Design review of a nanobody against a Kutzneria anti-sigma factor antagonist

An arginine projects from a helix of the target, an anti-sigma factor antagonist from Kutzneria, offering a charged tip for hydrogen bonds and a long stem for packing. Near it lie small alanines, a methionine and a phenylalanine. All structures and binding effects described here are computed predictions, and none has been measured in a laboratory.

Target sequence: MGSDGVFPTPADAIPPALAAVDTLGPVSVVHVSGELDMTSRDAVERVLTRAVDSRPETVVVDLSDVTFFGSSGLQMLAEARAHAAANQVTLHLVASSRRVLRPLEITGMTLAFRVYASVAEAVDG

Starting nanobody sequence: QVQLQESGGGLVQAGGSLRLSCAVSGIASSIAFGYWYRQAPGKQRELVAIILPGGFTFYADSAKGRFTISRDNTKNTVYLQMDNLKPEDTAVYYCNAQRLDDSYWGQGTQVTVSS

Predicted complex (target, then binder):
Amino acid sequence: MGSDGVFPTPADAIPPALAAVDTLGPVSVVHVSGELDMTSRDAVERVLTRAVDSRPETVVVDLSDVTFFGSSGLQMLAEARAHAAANQVTLHLVASSRRVLRPLEITGMTLAFRVYASVAEAVDG
Amino acid sequence: QVQLQESGGGLVQAGGSLRLSCAVSGIASSIAFGYWYRQAPGKQRELVAIILPGGFTFYADSAKGRFTISRDNTKNTVYLQMDNLKPEDTAVYYCNAQRLDDSYWGQGTQVTVSS
């Protein structure tokens, strides 16, 4: 007989971050969802690195569905920026929630990345 | 025109210290990101440390506790203080400095740590 201890709650059920890629002509959009932390960063980073390695004109990192974004995410973005520059790929961010925007603002990343409110704006940008 | 110059490398005994500098000239605005990489003979280039625009830092596991990245925005210079050096730290060290639209690499500076 199952009991209270085995039922997940919304907080317990929050999945680790995942990434998926859409190709829109010269733009690759990397959609990230879930908690981007030390345990999930490597999986997201691999997807992002492969997107940059295909050398589109632009990679858009869509963080709209990210539910946790801290030091691991910041490090991942900083490394991706250097990698994109080495491959002559433009890197844009999409961020709309305070959970993502505030770490970017506090660390000054918004001074160094083009951050858009939507994928549509980032693709056109 | 923009120029990036690394300096501060050299030969040092194990347990010693070196301070690398990465100065960027010819730019009107501050460096946003600072990166130090290294490449040992026969190895791929690896990240050592990052400093973000706001001053937050990240380190490779091999560098934690021994190396400190820092920046002086008034001089557009990024530093890497390397303490308690080990022979396995021997490598050419490269600086990468970035702004919103630009990325600059140096030619590298050799660090050799003898036992």
């Amino acid at each position: 007989m199952g009991s209270d201890g085995v039922f997940p709650t919304p907080a317990d059920a929050i999945p680790p971050a995942l990434a998926a890629v859409d190709t829109l002509g010269p733009v690759s959009v990397v959609h990230v969802s879930g908690e981007l932390d030390m345990t999930s960063r490597d999986a997201v980073e691999r997807v992002l690195t492969r997107a940059v390695d295909s050398r589109p004109e632009t990679v858009v990192v869509d963080l709209s569905d990210v539910t946790f974004f801290g030091s691991s995410g910041l490090q991942m973005l900083a490394e991706a920026r250097a990698h994109a520059a080495a491959n002559q790929v433009t890197l844009h961010l999409v961020a709309s929630s305070r959970r993502v925007l505030r770490p970017l603002e506090i660390t000054g990343m918004t001074l160094a990345f083009r951050v858009y409110a939507s994928v549509a704006e980032a693709v056109d940008g | 025109q923009v120029q990036l110059q690394e300096s501060g490398g050299g030969l040092v005994q194990a347990g010693g210290s070196l301070r690398l500098s990465c100065a960027v000239s010819g730019i009107a605005s501050s460096i946003a990101f600072g990166y130090w990489y290294r490449q040992a003979p026969g190895k791929q280039r690896e990240l050592v440390a990052i400093i973000l625009p706001g001053g937050f830092t990240f380190y490779a596991d091999s560098a934690k506790g021994r190396f400190t990245i820092s920046r002086d925005n008034t001089k557009n210079t990024v530093y890497l203080q390397m303490d308690n050096l080990k022979p396995e730290d021997t490598a050419v060290y490269y600086c990468n400095a970035q702004r919103l639209d630009d990325s600059y690499w140096g030619q590298g500076t050799q660090v050799t740590v003898s036992s």

Numbering runs sequentially along each chain and follows no antibody scheme. The arginine is target R81, which initially hydrogen bonds to the binder's CDR3 loop through the Q98 side chain and the backbone of R99 and L100. Next along, binder D101 forms a salt bridge with target R114. In CDR1, F33 and Y35 lie against target A78 and its surroundings, while CDR2 reaches from target S71 and Q75 to T107 and M109.

Each candidate carries mutations in the binder and is compared with the baseline, the best design up to that point.

The first candidate is F58Y with S103A. Predicted affinity for the target worsens. In CDR2, F58 rests against target S71, L74 and Q75, and tyrosine loses the L74 contact, perhaps because its hydroxyl shifts the ring. Binder position 103 only grazes target A85 either way, and binder Q98 stops packing against target R81.

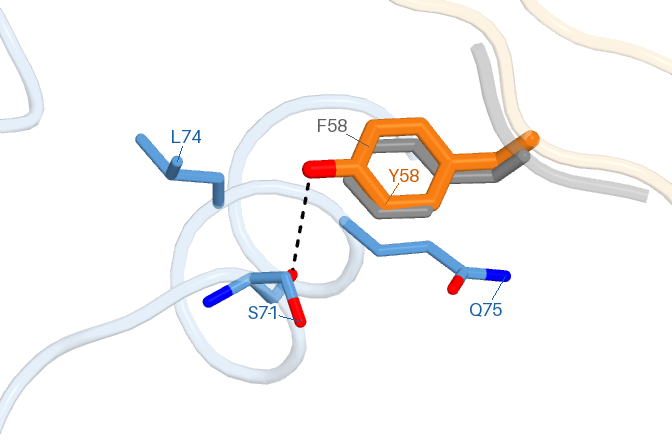
F58Y beside target S71, L74 and Q75, with the old side chain gray, the new one orange and target residues blue, as in every close-up. The close-ups each come from a single predicted structure, whose polar contacts are dashed; only those that persist from model to model count as bonds in the text.

The bottom line on L52I with L100R is improved predicted binding. In CDR2, isoleucine keeps leucine's contacts with target T107 and M109. Arginine at 100 retains the backbone bond to target R81, but gives up packing on F113 and R114 and brings a like charge near the latter. These contacts do not explain the gain. Both mutations enter the baseline.

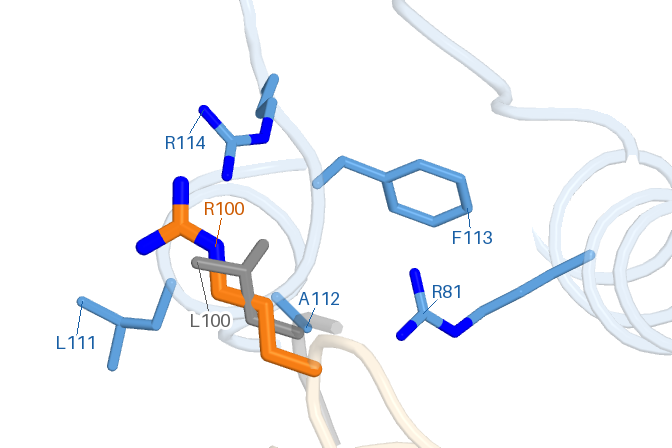
L100R beside target R81, A112, F113 and R114.

P53Q with S103T is worth a look, because it is predicted to impair binding severely. Binder position 53 trades target G108 for L111, and threonine at 103 settles against target A85. Binder Y35 and F58 lose their packing on target A78 and S71, respectively. Proline may be holding CDR2 in shape, though the pair leaves the cause open.

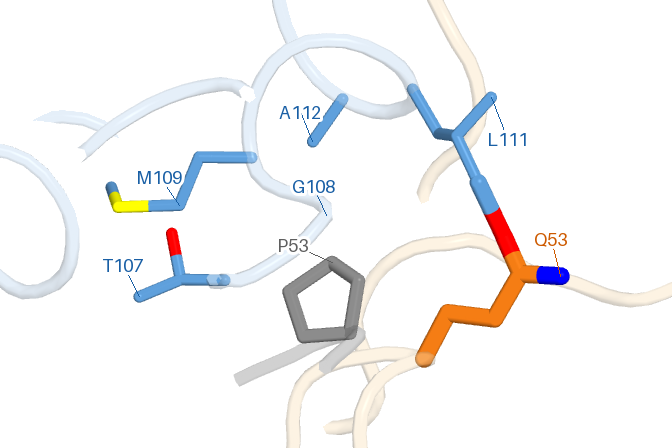
P53Q beside target G108, M109 and L111.

Checked in silico, F33L with Y35R looks like a large downgrade. In the baseline, F33 lies among target R81, M109, A112 and F113, while Y35 covers target A78 and A82 and hydrogen bonds to the A78 backbone. The candidate has no reliable bound arrangement. Removing both rings and adding a positive charge near target R81 plausibly disrupts this central patch.

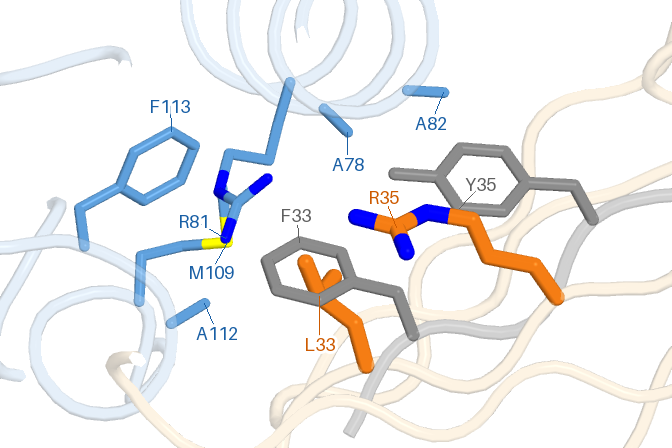
F33L and Y35R with target A78, R81, A82, M109, A112 and F113.

Next comes Q98K alone. Computed affinity falls sharply. The binder's glutamine both hydrogen bonds to target R81 and leans against it, whereas the lysine variant cannot be placed with confidence. Lysine cannot accept a hydrogen bond from arginine and shares its charge, which probably accounts for the loss.

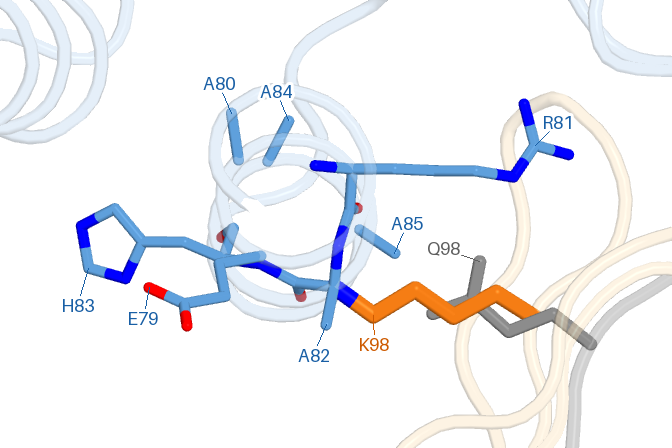
Q98K laid onto the baseline pose, beside target R81, A82 and A85.

For F58M with R99Y, the bottom line is much poorer predicted binding. The mutations remove the ring that meets target S71, L74 and Q75 and alter a CDR3 residue whose backbone bonds to target R81. No dependable complex emerges, so neither change can be singled out.

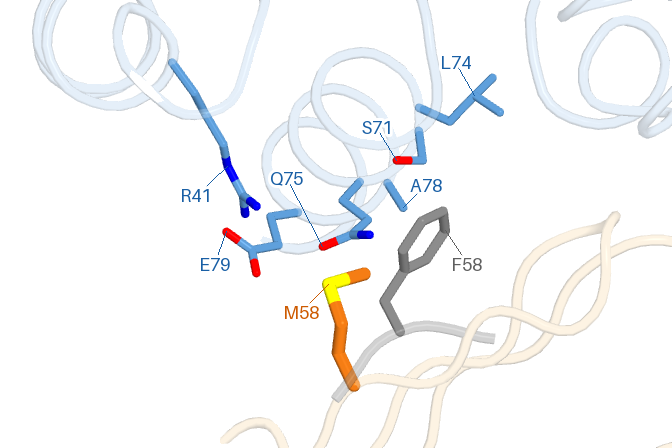
F58M with target S71, L74 and Q75.

Q98L merits a look, because it weakens modelled binding. Leucine packs against target R81 and A82 but cannot make glutamine's hydrogen bond. Together with the larger loss for lysine, this suggests that the position favors a hydrogen bond acceptor and copes better with a nonpolar group than with a positive one.

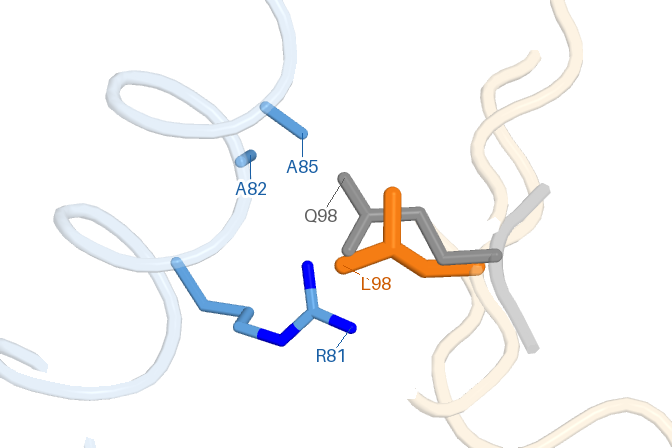
Q98L beside target R81, A82 and A85.

In silico, F56E with S103Y looks like a downgrade. Binder position 56 exchanges packing on target T107 for a hydrogen bond to S71, and tyrosine at 103 reaches target R81 with a hydrogen bond of its own. Meanwhile, binder Y35, L47 and I52 lose packing on target A78, E79 and T107, respectively. The new polar contacts apparently do not repay that loss.

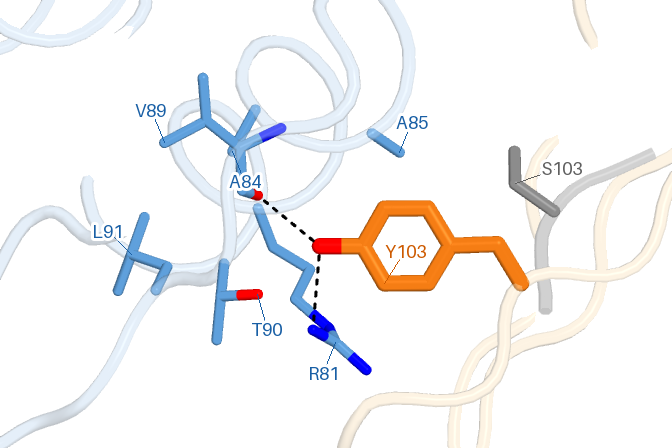
S103Y beside target R81 and A85.

The next entry is Q98E with R100Y. Expected affinity drops steeply. Glutamate might seem a natural partner for target R81, which bonds to both positions in the baseline, but the candidate finds no trustworthy placement. With a bulky tyrosine arriving at the same time, the effect of glutamate alone stays unknown.

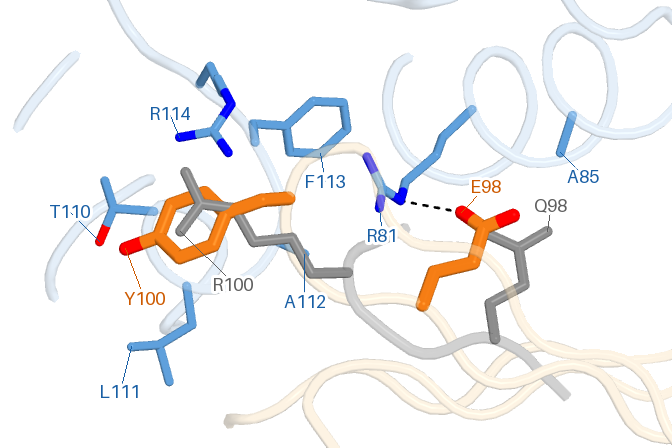
Q98E and R100Y with target R81, A112, F113 and R114.

The verdict on F33S with Q98K is far poorer computed binding, again without a reliable bound structure. Serine is too small to cover target M109, A112 and F113 as phenylalanine does. However, lysine facing target R81 already causes a large predicted loss alone, so this says little about position 33.

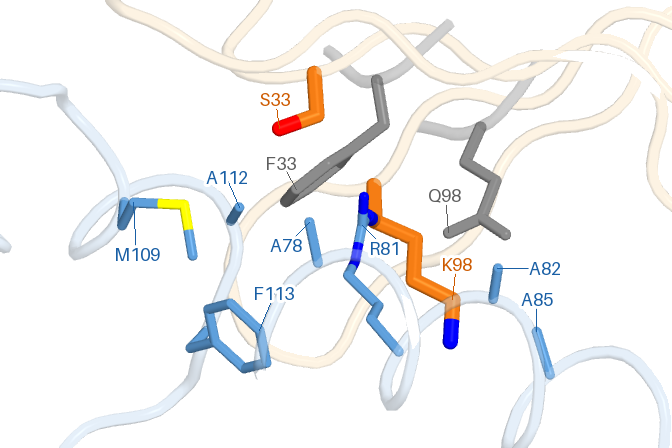
F33S and Q98K with target R81, M109, A112 and F113.

F58Y with R100L deserves a look, because it impairs predicted binding. Tyrosine leaves target S71 and L74, keeping Q75 and adding A78. Leucine removes the like charge near target R114, touches F113 and makes a backbone bond with A112, yet binder Y35, L47 and I52 all lose packing. Both candidates containing Y58 lose target L74, which makes tyrosine the likelier liability.

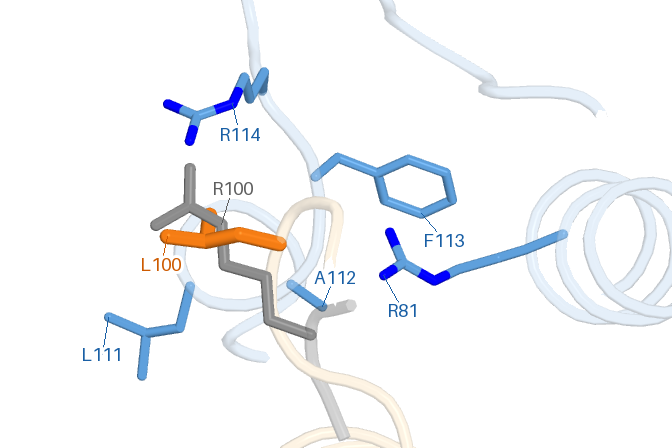
R100L beside target R81, A112, F113 and R114.

Checked computationally, I50V with R100K comes out as a downgrade. In CDR2, I50 lies against target A78 and E79, while the shorter valine scarcely reaches A78. Binder Y35 also loses its packing there. Lysine keeps arginine's contacts with target R81 and A112, so thinner coverage of the helix is the more plausible cause.

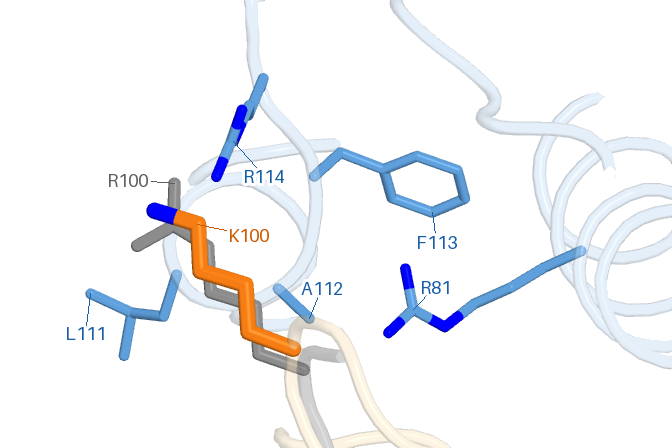
R100K beside target R81, A112 and R114.

F33N with R100S follows. Modelled affinity worsens. Of the target residues that phenylalanine touches, asparagine keeps only A112. Serine adds a backbone bond with target L111, but binder R99 loses its bond to target R81. A small polar side chain at 33 probably suits the nonpolar surface around target M109 poorly.

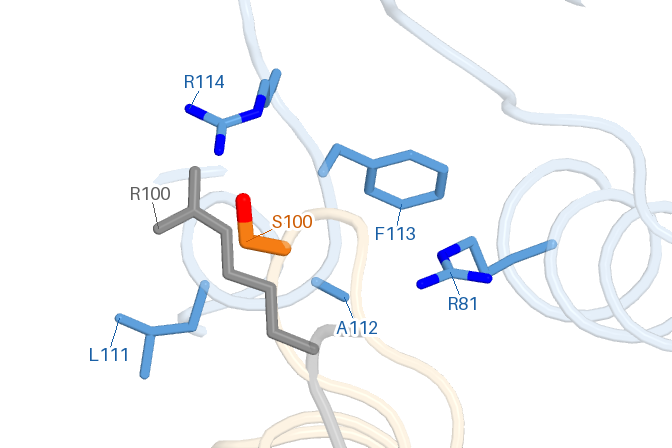
R100S beside target R81, L111 and A112.

The bottom line on F33I is stronger predicted binding. Isoleucine keeps target M109 and A112 and exchanges R81 and F113 for A78. Binder A32 now meets target L111 and A112, and binder I52 reaches target L74, although other contacts lapse, including the backbone bond from binder R99 to target R81. A compact hydrophobic side chain may let its neighbors sit closer. F33I joins the baseline.

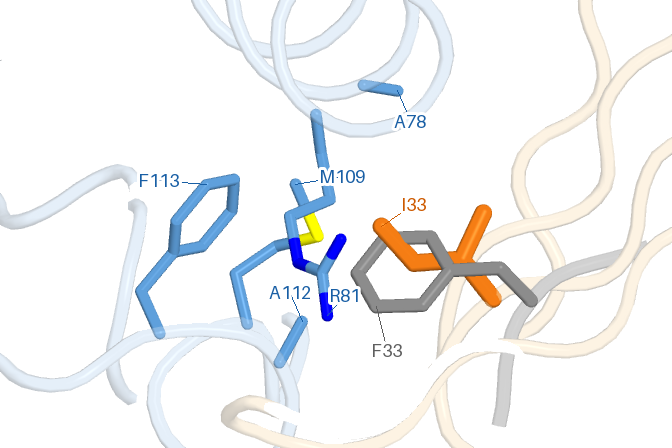
F33I among target A78, R81, M109, A112 and F113.

S29V with R100L is worth a look, because it greatly improves computed binding. Leucine packs against target F113 and R114, removes the like charge near the latter, and shifts a backbone bond from target L111 to A112. Binder I31 and R99 take up target L111 as A32 lets go, and binder I33 trades target A78 for F113. Position 29 in CDR1 has no lasting target contact before or after, so valine may act through loop shape. Both mutations are carried forward.

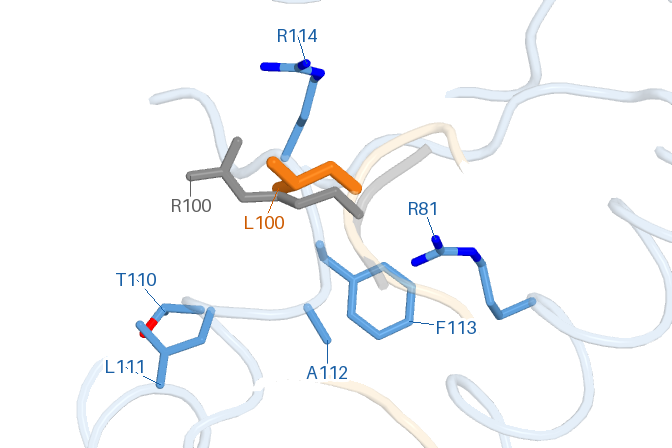
R100L beside target R81, L111, A112, F113 and R114.

An in silico check of F56T with D101W points to a downgrade. Threonine hardly reaches target T107, on which the F56 ring rests. Tryptophan still lies against target R114, but forfeits aspartate's salt bridge to it and a hydrogen bond to target H92. Either loss could contribute.

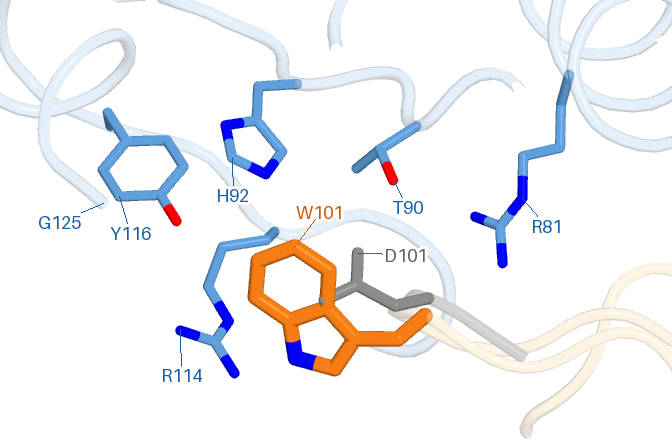
D101W beside target H92 and R114.

Next is F58R with S103T. Predicted affinity is much worse. Arginine gains a hydrogen bond to target Q75 and a salt bridge with E79, but leaves L74 and approaches the positive target R41. Position 103 still only brushes target A85. Lost nonpolar packing and repulsion are plausible causes, although S103T also appears in an earlier large loss and cannot be cleared.

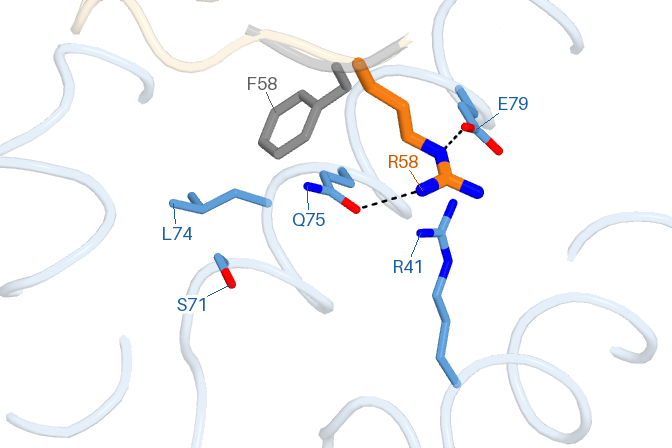
F58R beside target R41, L74, Q75 and E79.

For I33F with I52L, the bottom line is essentially unchanged predicted binding, and the baseline stays. Phenylalanine adds target A78 and R81, leucine keeps target T107 and M109, and binder L100 loses target F113. This candidate differs from the starting design only by S29V, which suggests that the valine supplies much of the accumulated gain despite making no steady contact.

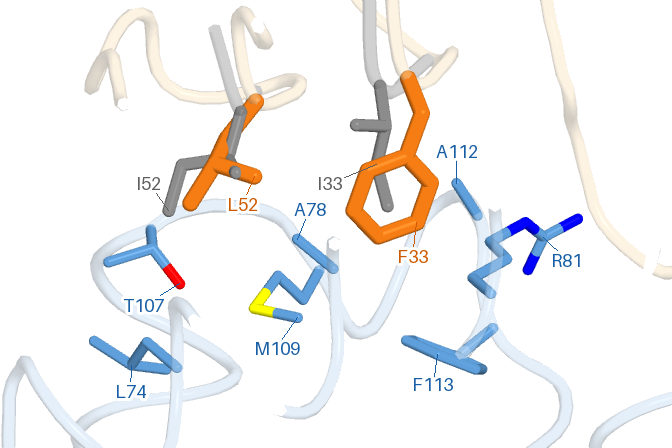
I33F and I52L with target A78, R81, T107 and M109.

I33Y with Y35L bears a look, because it is expected to impair binding greatly. Tyrosine at 33 touches the same target residues that phenylalanine does there. Leucine at 35 keeps target A82 but loses both the packing and the backbone hydrogen bond at A78, while binder Y37 and L47 pick up target A82. Losing Y35 is a likely cause, though a hydroxyl in the nonpolar patch at 33 may also cost something.

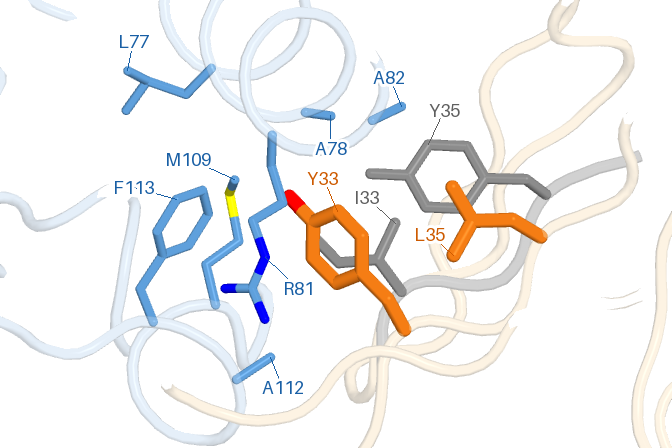
I33Y and Y35L with target A78, R81, A82 and M109.

The best design overall carries S29V, F33I and L52I, with position 100 back at its original leucine. It is predicted to bind far better than the starting nanobody, and its interface is modelled with confidence.

Final sequence: QVQLQESGGGLVQAGGSLRLSCAVSGIAVSIAIGYWYRQAPGKQRELVAIIIPGGFTFYADSAKGRFTISRDNTKNTVYLQMDNLKPEDTAVYYCNAQRLDDSYWGQGTQVTVSS

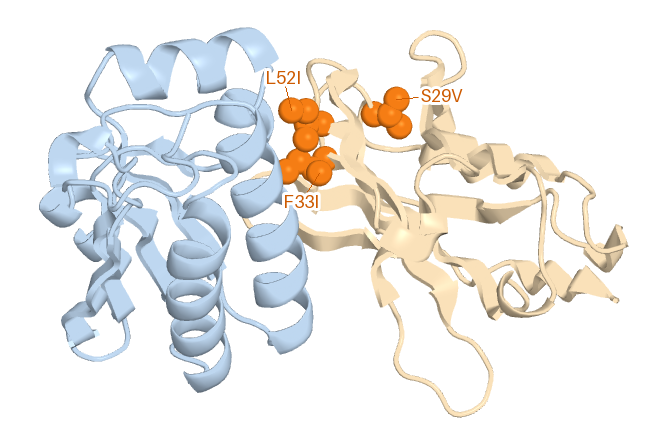
The whole final complex, with the target pale blue, the binder pale orange and the side chains of S29V, F33I and L52I as orange spheres.

The predictions favor a binder that meets target R81 with neutral hydrogen bond acceptors, namely glutamine at 98 and the backbone of 99 and 100. Beside these, they favor aspartate at 101 for target R114 and H92, and, in the final setting, leucine at 100 against target F113 and R114. The patch around target M109 suits hydrophobic binder residues, isoleucine or phenylalanine at 33 and isoleucine or leucine at 52. Valine at 29 appears to help indirectly. Binder Y35, I50, P53, F56 and F58 are best kept, with Y35 bonding to the backbone of target A78 and F58 reaching target L74, although the evidence for each comes from paired mutations.

The predictions disfavor lysine or leucine at 98 and, less certainly, small polar residues at 33, a shorter side chain at 50, and polar or charged replacements for the rings at 56 and 58. On this surface, candidates that add a hydrogen bond or salt bridge while giving up those rings are predicted to bind more weakly.